# Designing a minibinder against a Paenibacillus acyltransferase

The target was an acyltransferase from Paenibacillus, and the sequence used may cover only one domain of it. The binding site spanned several strands and neighboring loops, with aromatic and aliphatic side chains lying among polar and charged ones. All structures and outcomes here were computed, with the effect of each change inferred from a predicted interface and never measured.

Target sequence: MSGKITLGSYIHVAAYSALYGGDQGIFIEDFANISSRVSIYSISDDYSGETMTNPMVPEKYKHVTSEPIRIEKHSLIGSGSIVMPGVTIREGSSFGAFSFIKNDSNEWSINAGIPSKELKKRSMQALVLEQKWLEERGGLE

Starting binder, 75 residues: DSKELVATVELVDPDAYGATMKLEIYKLSEDTYEVYVYRNGVKEDSYRITRDEAREFLSALLNHTGGDMDISVKL

Backbone model:
């Protein structure tokens, strides 16, 4: 985990997930669920496998993209998926395992594939359940 | 038979008794590749992608440093 990373409440990030916030940041909102071994690149370094022994590579030989990533409320990212710079994962969207996420998703959609594509609409029942839980927790009636 | 296995990605969830997710990519022709996704050995999905899509995904995946994935690539 490196760079700017901002987390809301009730977030799950499973083991071995790699979050690279860079200067632009990764912003994860309430109830987002990130499965194991997910890679989230707000900054994408083009010299893969470089160790500290090659920090002196001139900038003109690097192709680095840096754009913020927003992972909105109730989103679900399946194991082994990759999120590329500048993507907004919209509220309630879910992604199957090994999804390659290069573009914004639609709200409350089910997505999968390489690159990821919307397969169908997702139930919004999570919002109903969240409201019930918050009412019970806070004693609001 | 006519399809060639060109990439395998396997990850084991250390938090869940060795649960295994596996992705295989086969070359069908010059610009058509077929992807299979497995959970604990059971196929969950299959679909086709282009050569460029396969290369871009695998390149991005090979930069992962968060933990062990068994990756084999032949493109």
């Amino acid at each position: 985990m490196s760079g700017k990373i901002t987390l809301g409440s009730y977030i799950h990030v499973a083991a071995y997930s790699a979050l690279y916030g860079g200067d632009q940041g990764i912003f994860i909102e309430d109830f987002a669920n990130i499965s194991s071994r997910v890679s989230i690149y707000s900054i994408s370094d083009d010299y893969s496998g470089e160790t500290m022994t090659n920090p002196m590579v001139p900038e003109k030989y690097k192709h680095v993209t840096s754009e913020p990533i927003r992972i909105e409320k109730h989103s679900l990212i399946g194991s082994g998926s990759i999120v590329m710079p500048g993507v907004t994962i919209r509220e309630g969207s879910s992604f199957g395992a090994f999804s390659f996420i290069k573009n914004d998703s639609n709200e409350w959609s089910i997505n999968a594939g390489i690159p990821s594509k919307e397969l169908k609409k997702r139930s919004m029942q999570a919002l109903v359940l969240e409201q019930k839980w918050l009412e019970e927790r806070g004693g609001l009636e | 038979d006519s399809k060639e296995l060109v990439a395998t990605v396997e990850l084991v969830d250390p938090d869940a008794y060795g649960a295994t997710m596996k992705l295989e990519i086969y070359k069908l022709s010059e610009d058509t590749y077929e992807v299979y996704v497995y959970r604990n050995g059971v196929k969950e999905d299959s679909y086709r992608i282009t050569r460029d899509e396969a290369r871009e995904f695998l390149s991005a995946l090979l930069n992962h440093t968060g933990g062990d994935m068994d990756i084999s690539v032949k493109l």

The starting binder laid its strands against target F98 and I114, and its helix against target I82, F100, K102 and P115. Its loops reached target Y16, Y20 and R37. Each round was built on the best design so far, called the reference, and compared with it.

## The first strand and the helix face

Round 1 combined L11Y, P14L and N63H, and ranked about level with the reference. Y11, on the binder's first strand, kept the leucine's contacts with target R37 and F98 and added hydrogen bonds to S79 and the G80 backbone. H63 settled against target Y47, while L14 only grazed target Y16, which the proline had leaned on. Gains and losses may have cancelled. The starting design remained the reference.

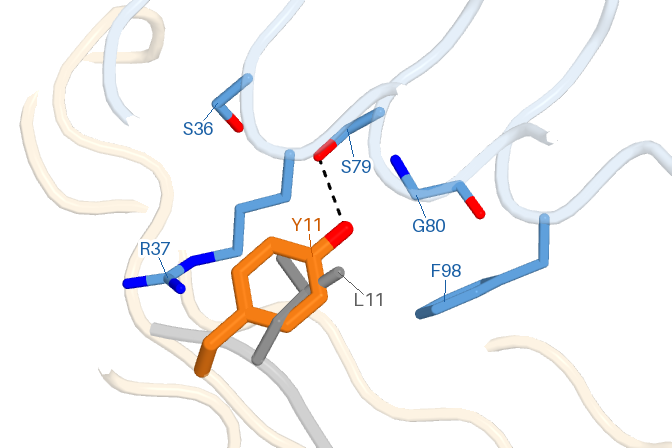
L11Y is shown near target R37, S79, G80 and F98, with the old side chain gray, the new one orange and target residues blue. Each close-up shows one of several predicted models, with close polar atoms joined by dashes; a bond that most other predictions lack is treated as absent in the text.

Round 2 brought Y47Q, A60L and G67P, and the result was more likely to bind, by the model. On the helix, L60 gave up the alanine's backbone hydrogen bond to target Y41 but nestled among Y41, Y47, I82, M84 and F100, plausibly filling a hydrophobic hollow. Binder Q47, on the fourth strand, hydrogen-bonded to the target I114 backbone, and loop residue P67 rested on target Y16. Despite some lost hydrogen bonds elsewhere, all three changes entered the reference.

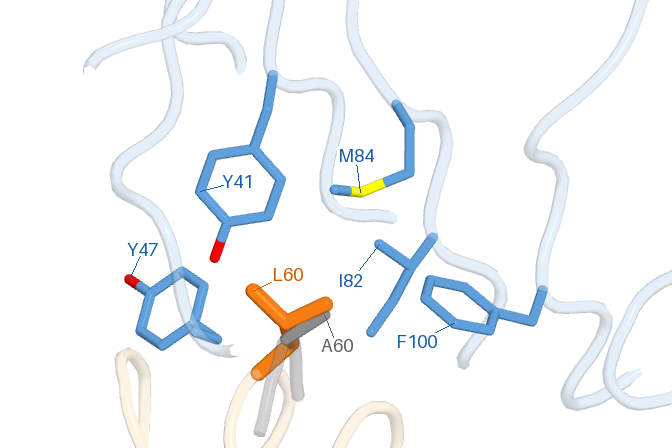
A60L is shown with target Y41, Y47, I82, M84 and F100.

## The hydrophobic center and its rim

In round 3, K22M, L23V and F57A were together computed to be strongly unfavorable. The model could not place the binder reliably, so only the old contacts offered clues. Helix residue F57 had lain against target I82, F98, F100 and I114, and strand residue L23 against F98. Shrinking both probably hollowed out the center of the interface. Binder K22 had hardly been involved.

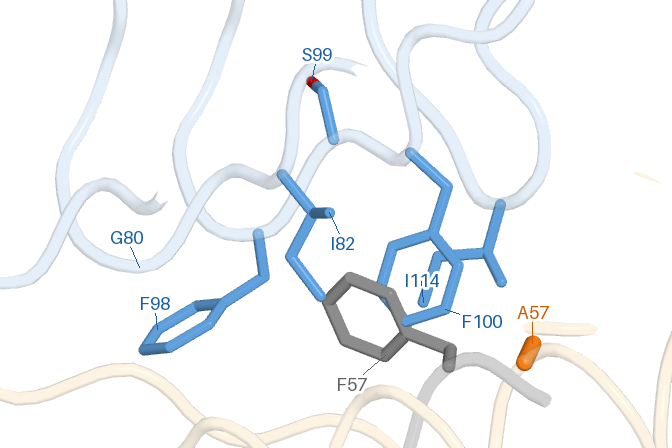
F57A is shown with target I82, F98, F100 and I114.

Round 4 tried D45E, I49V and E56R, which ranked far worse, again without a dependable binding mode. Binder E56 had formed a salt bridge with target K102, and arginine would put a positive charge beside that lysine. On the fourth strand, valine would reach less far toward target I114 than I49 had, while D45 had only brushed target A112.

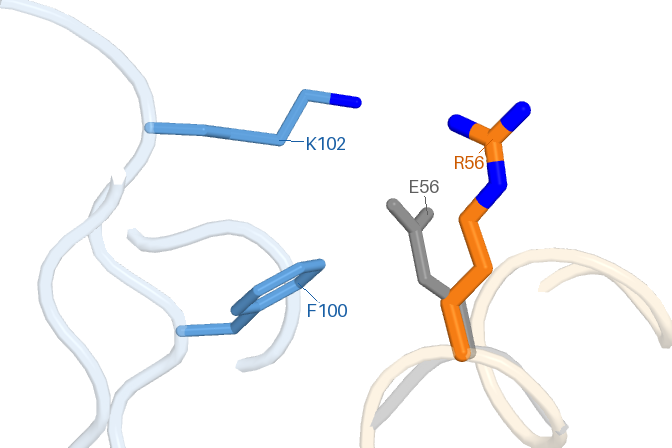
E56R is shown with target F100 and K102.

With V9A, D13F and E53R, round 5 was much less likely to bind, by the model, and its placement was uncertain. Binder V9 had touched target F98, and D13 had hydrogen-bonded to target S36 and S79, which a phenylalanine side chain cannot do. Helix position 53, against target P115, would now carry a positive charge near K102. Any of these could have contributed.

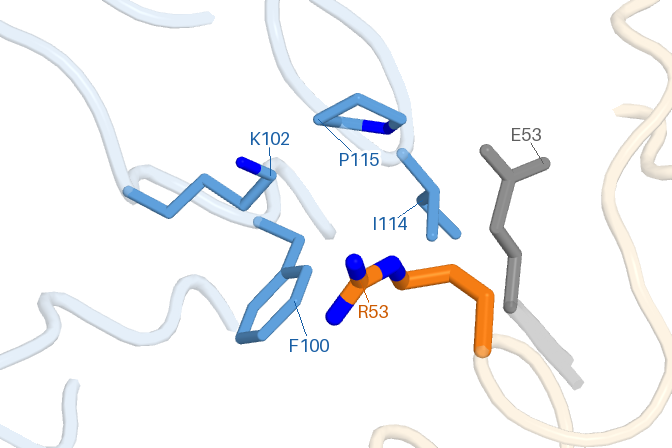
E53R is shown with target F100, K102, I114 and P115.

Round 6, made up of V9A, F57E and G66A, also ranked far worse. No trustworthy complex emerged. Glutamate at binder position 57 would bury a charge among hydrophobic target side chains, which seemed the likeliest cause. The change at 9 also trimmed a contact with target F98, whereas loop residue G66 had scarcely met target R37.

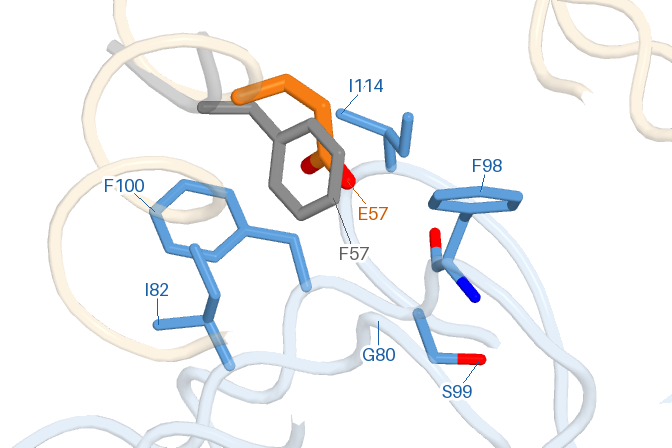
F57E, laid onto the earlier design's pose, is shown with target I82, F98, F100 and I114.

## The fourth strand and the helix

Round 7 introduced D45F, E53Y and N63K, a set computed to be favorable. Where the aspartate had just skimmed the target, F45 lay across A112, G113 and L119. Y53 kept the contact with target P115 and extended it to F100, and K63 retained a hydrogen bond to target Y47. The new rings probably enlarged the buried nonpolar surface, although binder D13 lost its hydrogen bonds to the target serines. This design became the reference.

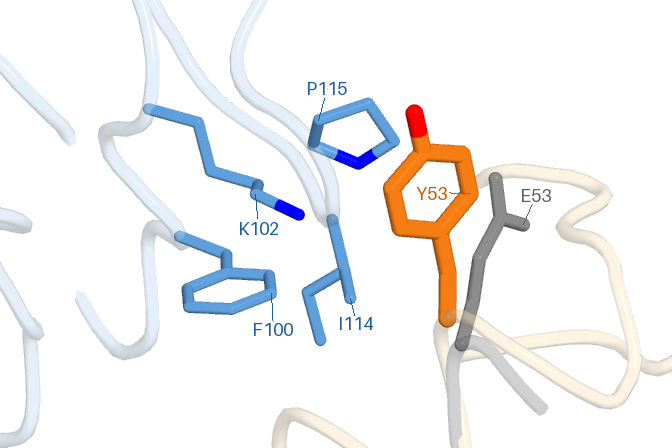
E53Y is shown with target F100, K102, I114 and P115.

Round 8 paired the reversions Y53E and K63N with D68M, and ranked far worse. E53 still touched target P115 but no longer F100. In the loop after the helix, M68 stayed against target Y16 but could not replace the aspartate's salt bridge with target R37. N63 still hydrogen-bonded to target Y47, so the lost ring and ion pair were the better suspects.

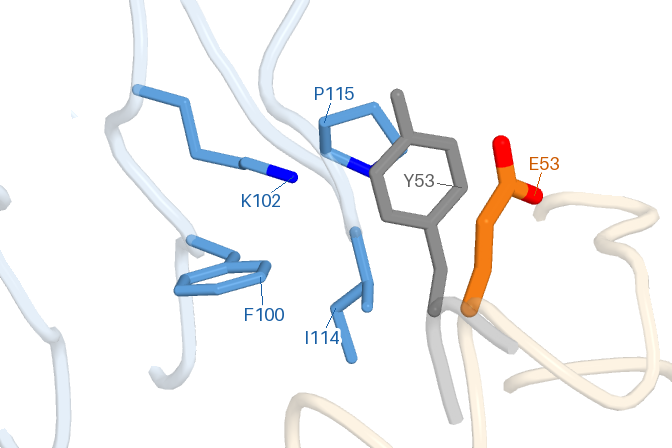
Y53E is shown with target F100, K102, I114 and P115.

The changes in round 9 were Q47P, F57Y and D68G, and they were computed to be highly unfavorable. The binder's position was left unresolved. Proline could distort the fourth strand, where Q47 had hydrogen-bonded to the backbone of target I114 and P115. Tyrosine would bring a hydroxyl into the hydrophobic center, and glycine would remove the salt bridge to target R37.

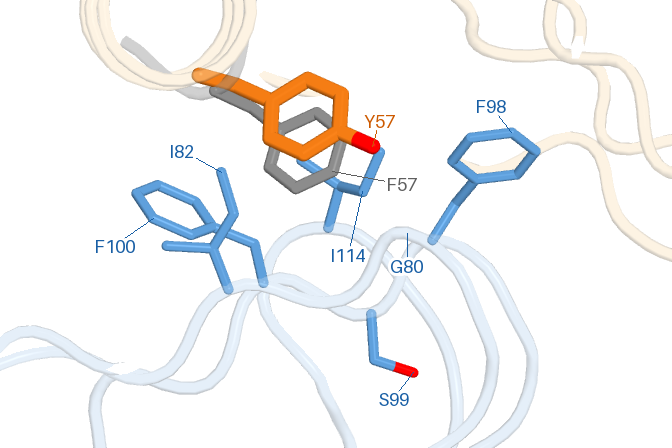
F57Y is shown with target I82, F98, F100 and I114.

M21S, L60A and D68G made the round 10 design less likely to bind, by the model. A60 regained the backbone hydrogen bond to target Y41 but fell short of M84 and F100. On the second strand, S21 kept target F98 and lost A97, while G68 gave up target Y16 and the salt bridge to R37. Each smaller side chain covered less of the target, which probably explained the decline.

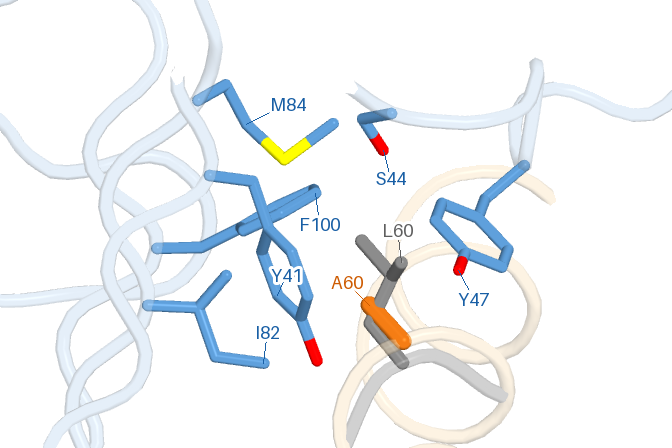
L60A is shown with target Y41, Y47, I82, M84 and F100.

Round 11 tested A16F, F45D and L60A, and ranked worse. Binder loop position 16 made no lasting contact with either side chain. D45 lost target L119 and only skimmed A112 and G113, and A60 again missed target M84 and F100. The outcome suggested that nonpolar bulk helped at 45, 60 or both.

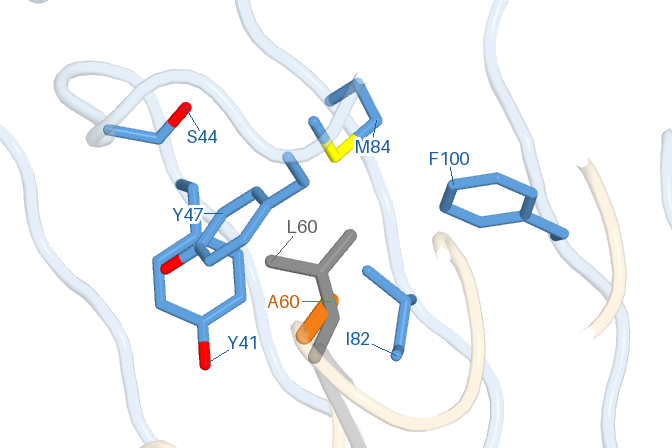
L60A is shown with target Y41, Y47, I82, M84 and F100.

## The F98 and F100 patch

For round 12, F45N, F57W and G66Y were computed to be very unfavorable. The model found no convincing arrangement for the complex. Asparagine removed the ring that had covered target A112, G113 and L119. Tryptophan, though hydrophobic, may have been too large for the space around binder position 57, and tyrosine may have crowded the loop near target R37.

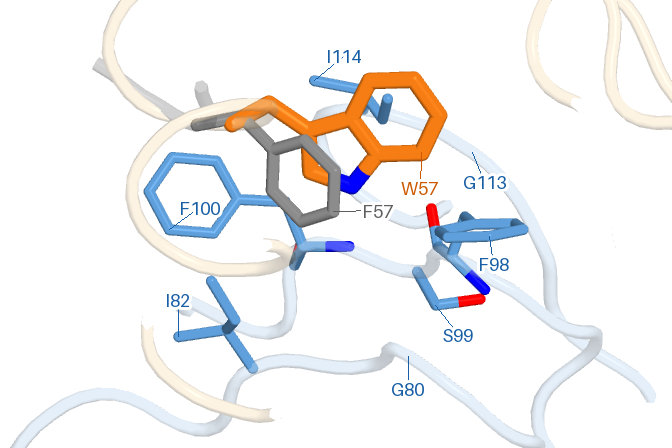
F57W, laid onto the earlier design's pose, is shown with target I82, F98, F100 and I114.

Round 13 carried L23Q, F57Y and D68M, and was far less likely to bind, by the model. Y57 held on to target I82, F100 and I114 but lost F98, as did binder L61. Q23 still met target F98, now with a polar amide, and M68 had no persistent contact at all. A more polar center and the missing salt bridge to target R37 could both have mattered.

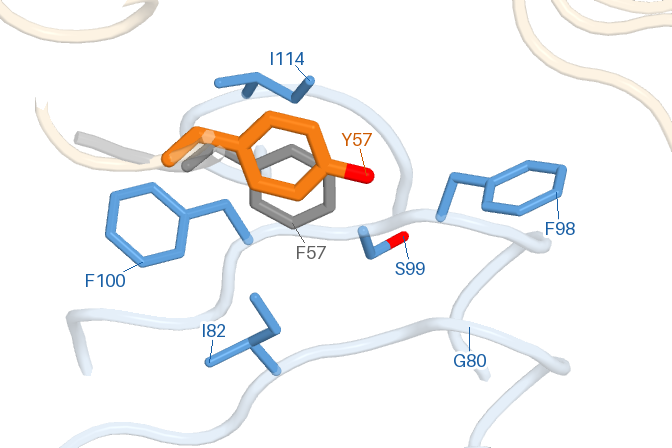
F57Y is shown with target I82, F98, F100 and I114.

In round 14, the design with V37L, Y53R and E56K ranked far below the reference. L37, on the third strand, touched target A97 and F98 just as the valine had. R53 lost target F100 and placed its positive charge close to target K102, while K56 stayed against F100 but forfeited the salt bridge to that lysine. As in rounds 4 and 5, the result was consistent with positive charge being a poor fit here.

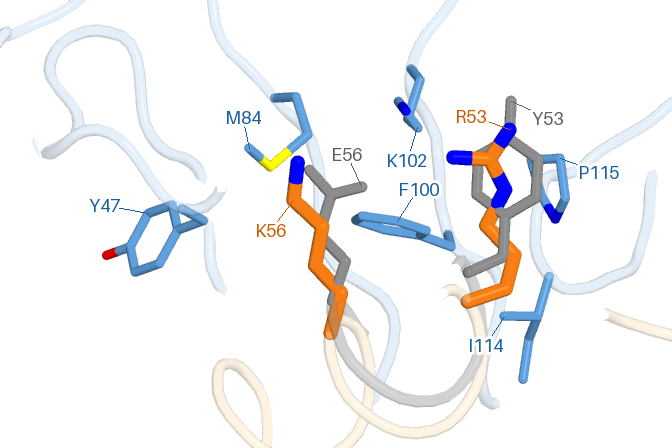
Y53R and E56K are shown with target Y47, F100, K102 and P115.

## The strands and the loop beside R37

Round 15 applied V35R, T65Q and G66Y, which were computed to be strongly unfavorable. No reliable docking was obtained. Binder V35, on the third strand, had rested against target I114, and a long, charged arginine would suit that nonpolar spot poorly. T65 and G66 had only grazed target R37, so their old contacts explained little.

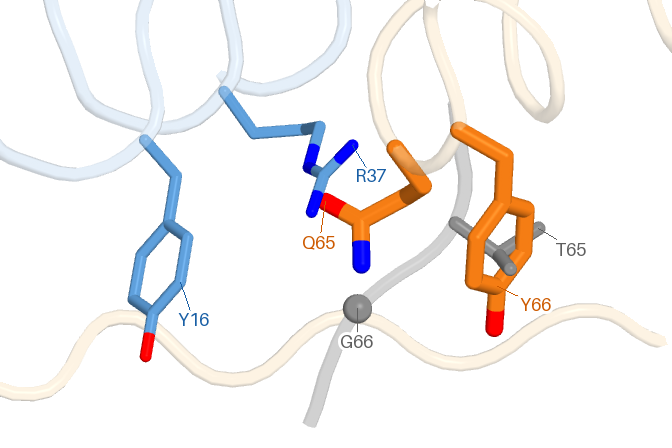
G66Y and T65Q, laid onto the earlier design's pose, are shown with target Y16 and R37.

Round 16 made the changes L11F, G66S and V73N, and ranked better. F11 met the same target residues as the leucine, R37, S79 and F98, but offered a flat ring to the arginine and the phenylalanine. S66 added a hydrogen bond to target R37 and a contact with Y16, and binder D13 recovered its hydrogen bonds to target S36 and S79. Position 73 stayed clear of the target. All three changes were carried into the reference, with no way to divide the credit.

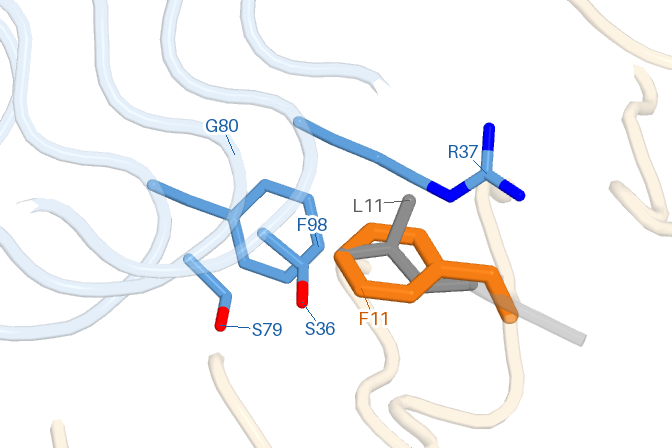
L11F is shown with target S36, R37, S79, G80 and F98.

After V9E, D13I and Y53E, the round 17 design was much less likely to bind, by the model. E9 pressed a carboxylate against target F98, and I13 touched target S79 but lost the aspartate's hydrogen bonds to it and to S36. E53 once more gave up target F100. The first-strand changes seemed to mismatch the surface, putting charge on a nonpolar patch and a hydrocarbon beside hydroxyls.

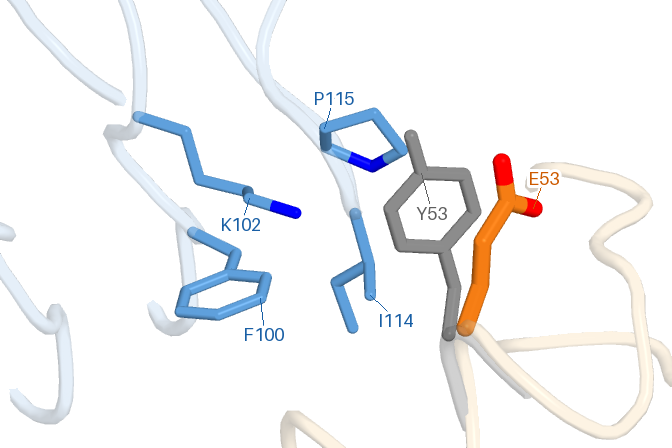
Y53E is shown with target F100, K102, I114 and P115.

## What the target favors

The best design was that of round 16, which also held the changes from rounds 2 and 7. It ranked far better than the start, and its interface was predicted with confidence.

Final binder: DSKELVATVEFVDPDAYGATMKLEIYKLSEDTYEVYVYRNGVKEFSQRITRDYAREFLSLLLKHTSPDMDISNKL

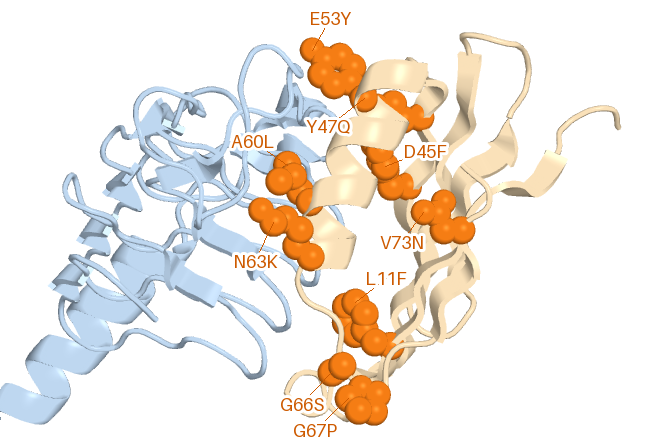
The whole final complex is shown with the target pale blue, the binder pale orange and side chains that differ from the start as orange spheres.

Because changes always came in groups, the preferences at single positions were inferences. The predictions favored a hydrophobic center, with binder F57 against target I82, F98, F100 and I114, and L60 reaching M84. Binder F11, M21, L23, V37 and L61 surrounded target F98, while V35 and I49 covered I114. Aromatic rings at binder 45 and 53 extended this surface to target L119 and P115.

Around the rim, the favored designs had polar side chains with specific partners: binder E56 with target K102, D68 and S66 with target R37, D13 with target S36 and S79, and Q47 with the target I114 backbone. The predictions argued against replacing F57, even with another aromatic, and against shrinking L60 or removing the acid at 68. They also disfavored designs with positive charge at binder 53 or 56, a bulky ring at 66, or polar and charged side chains facing target F98.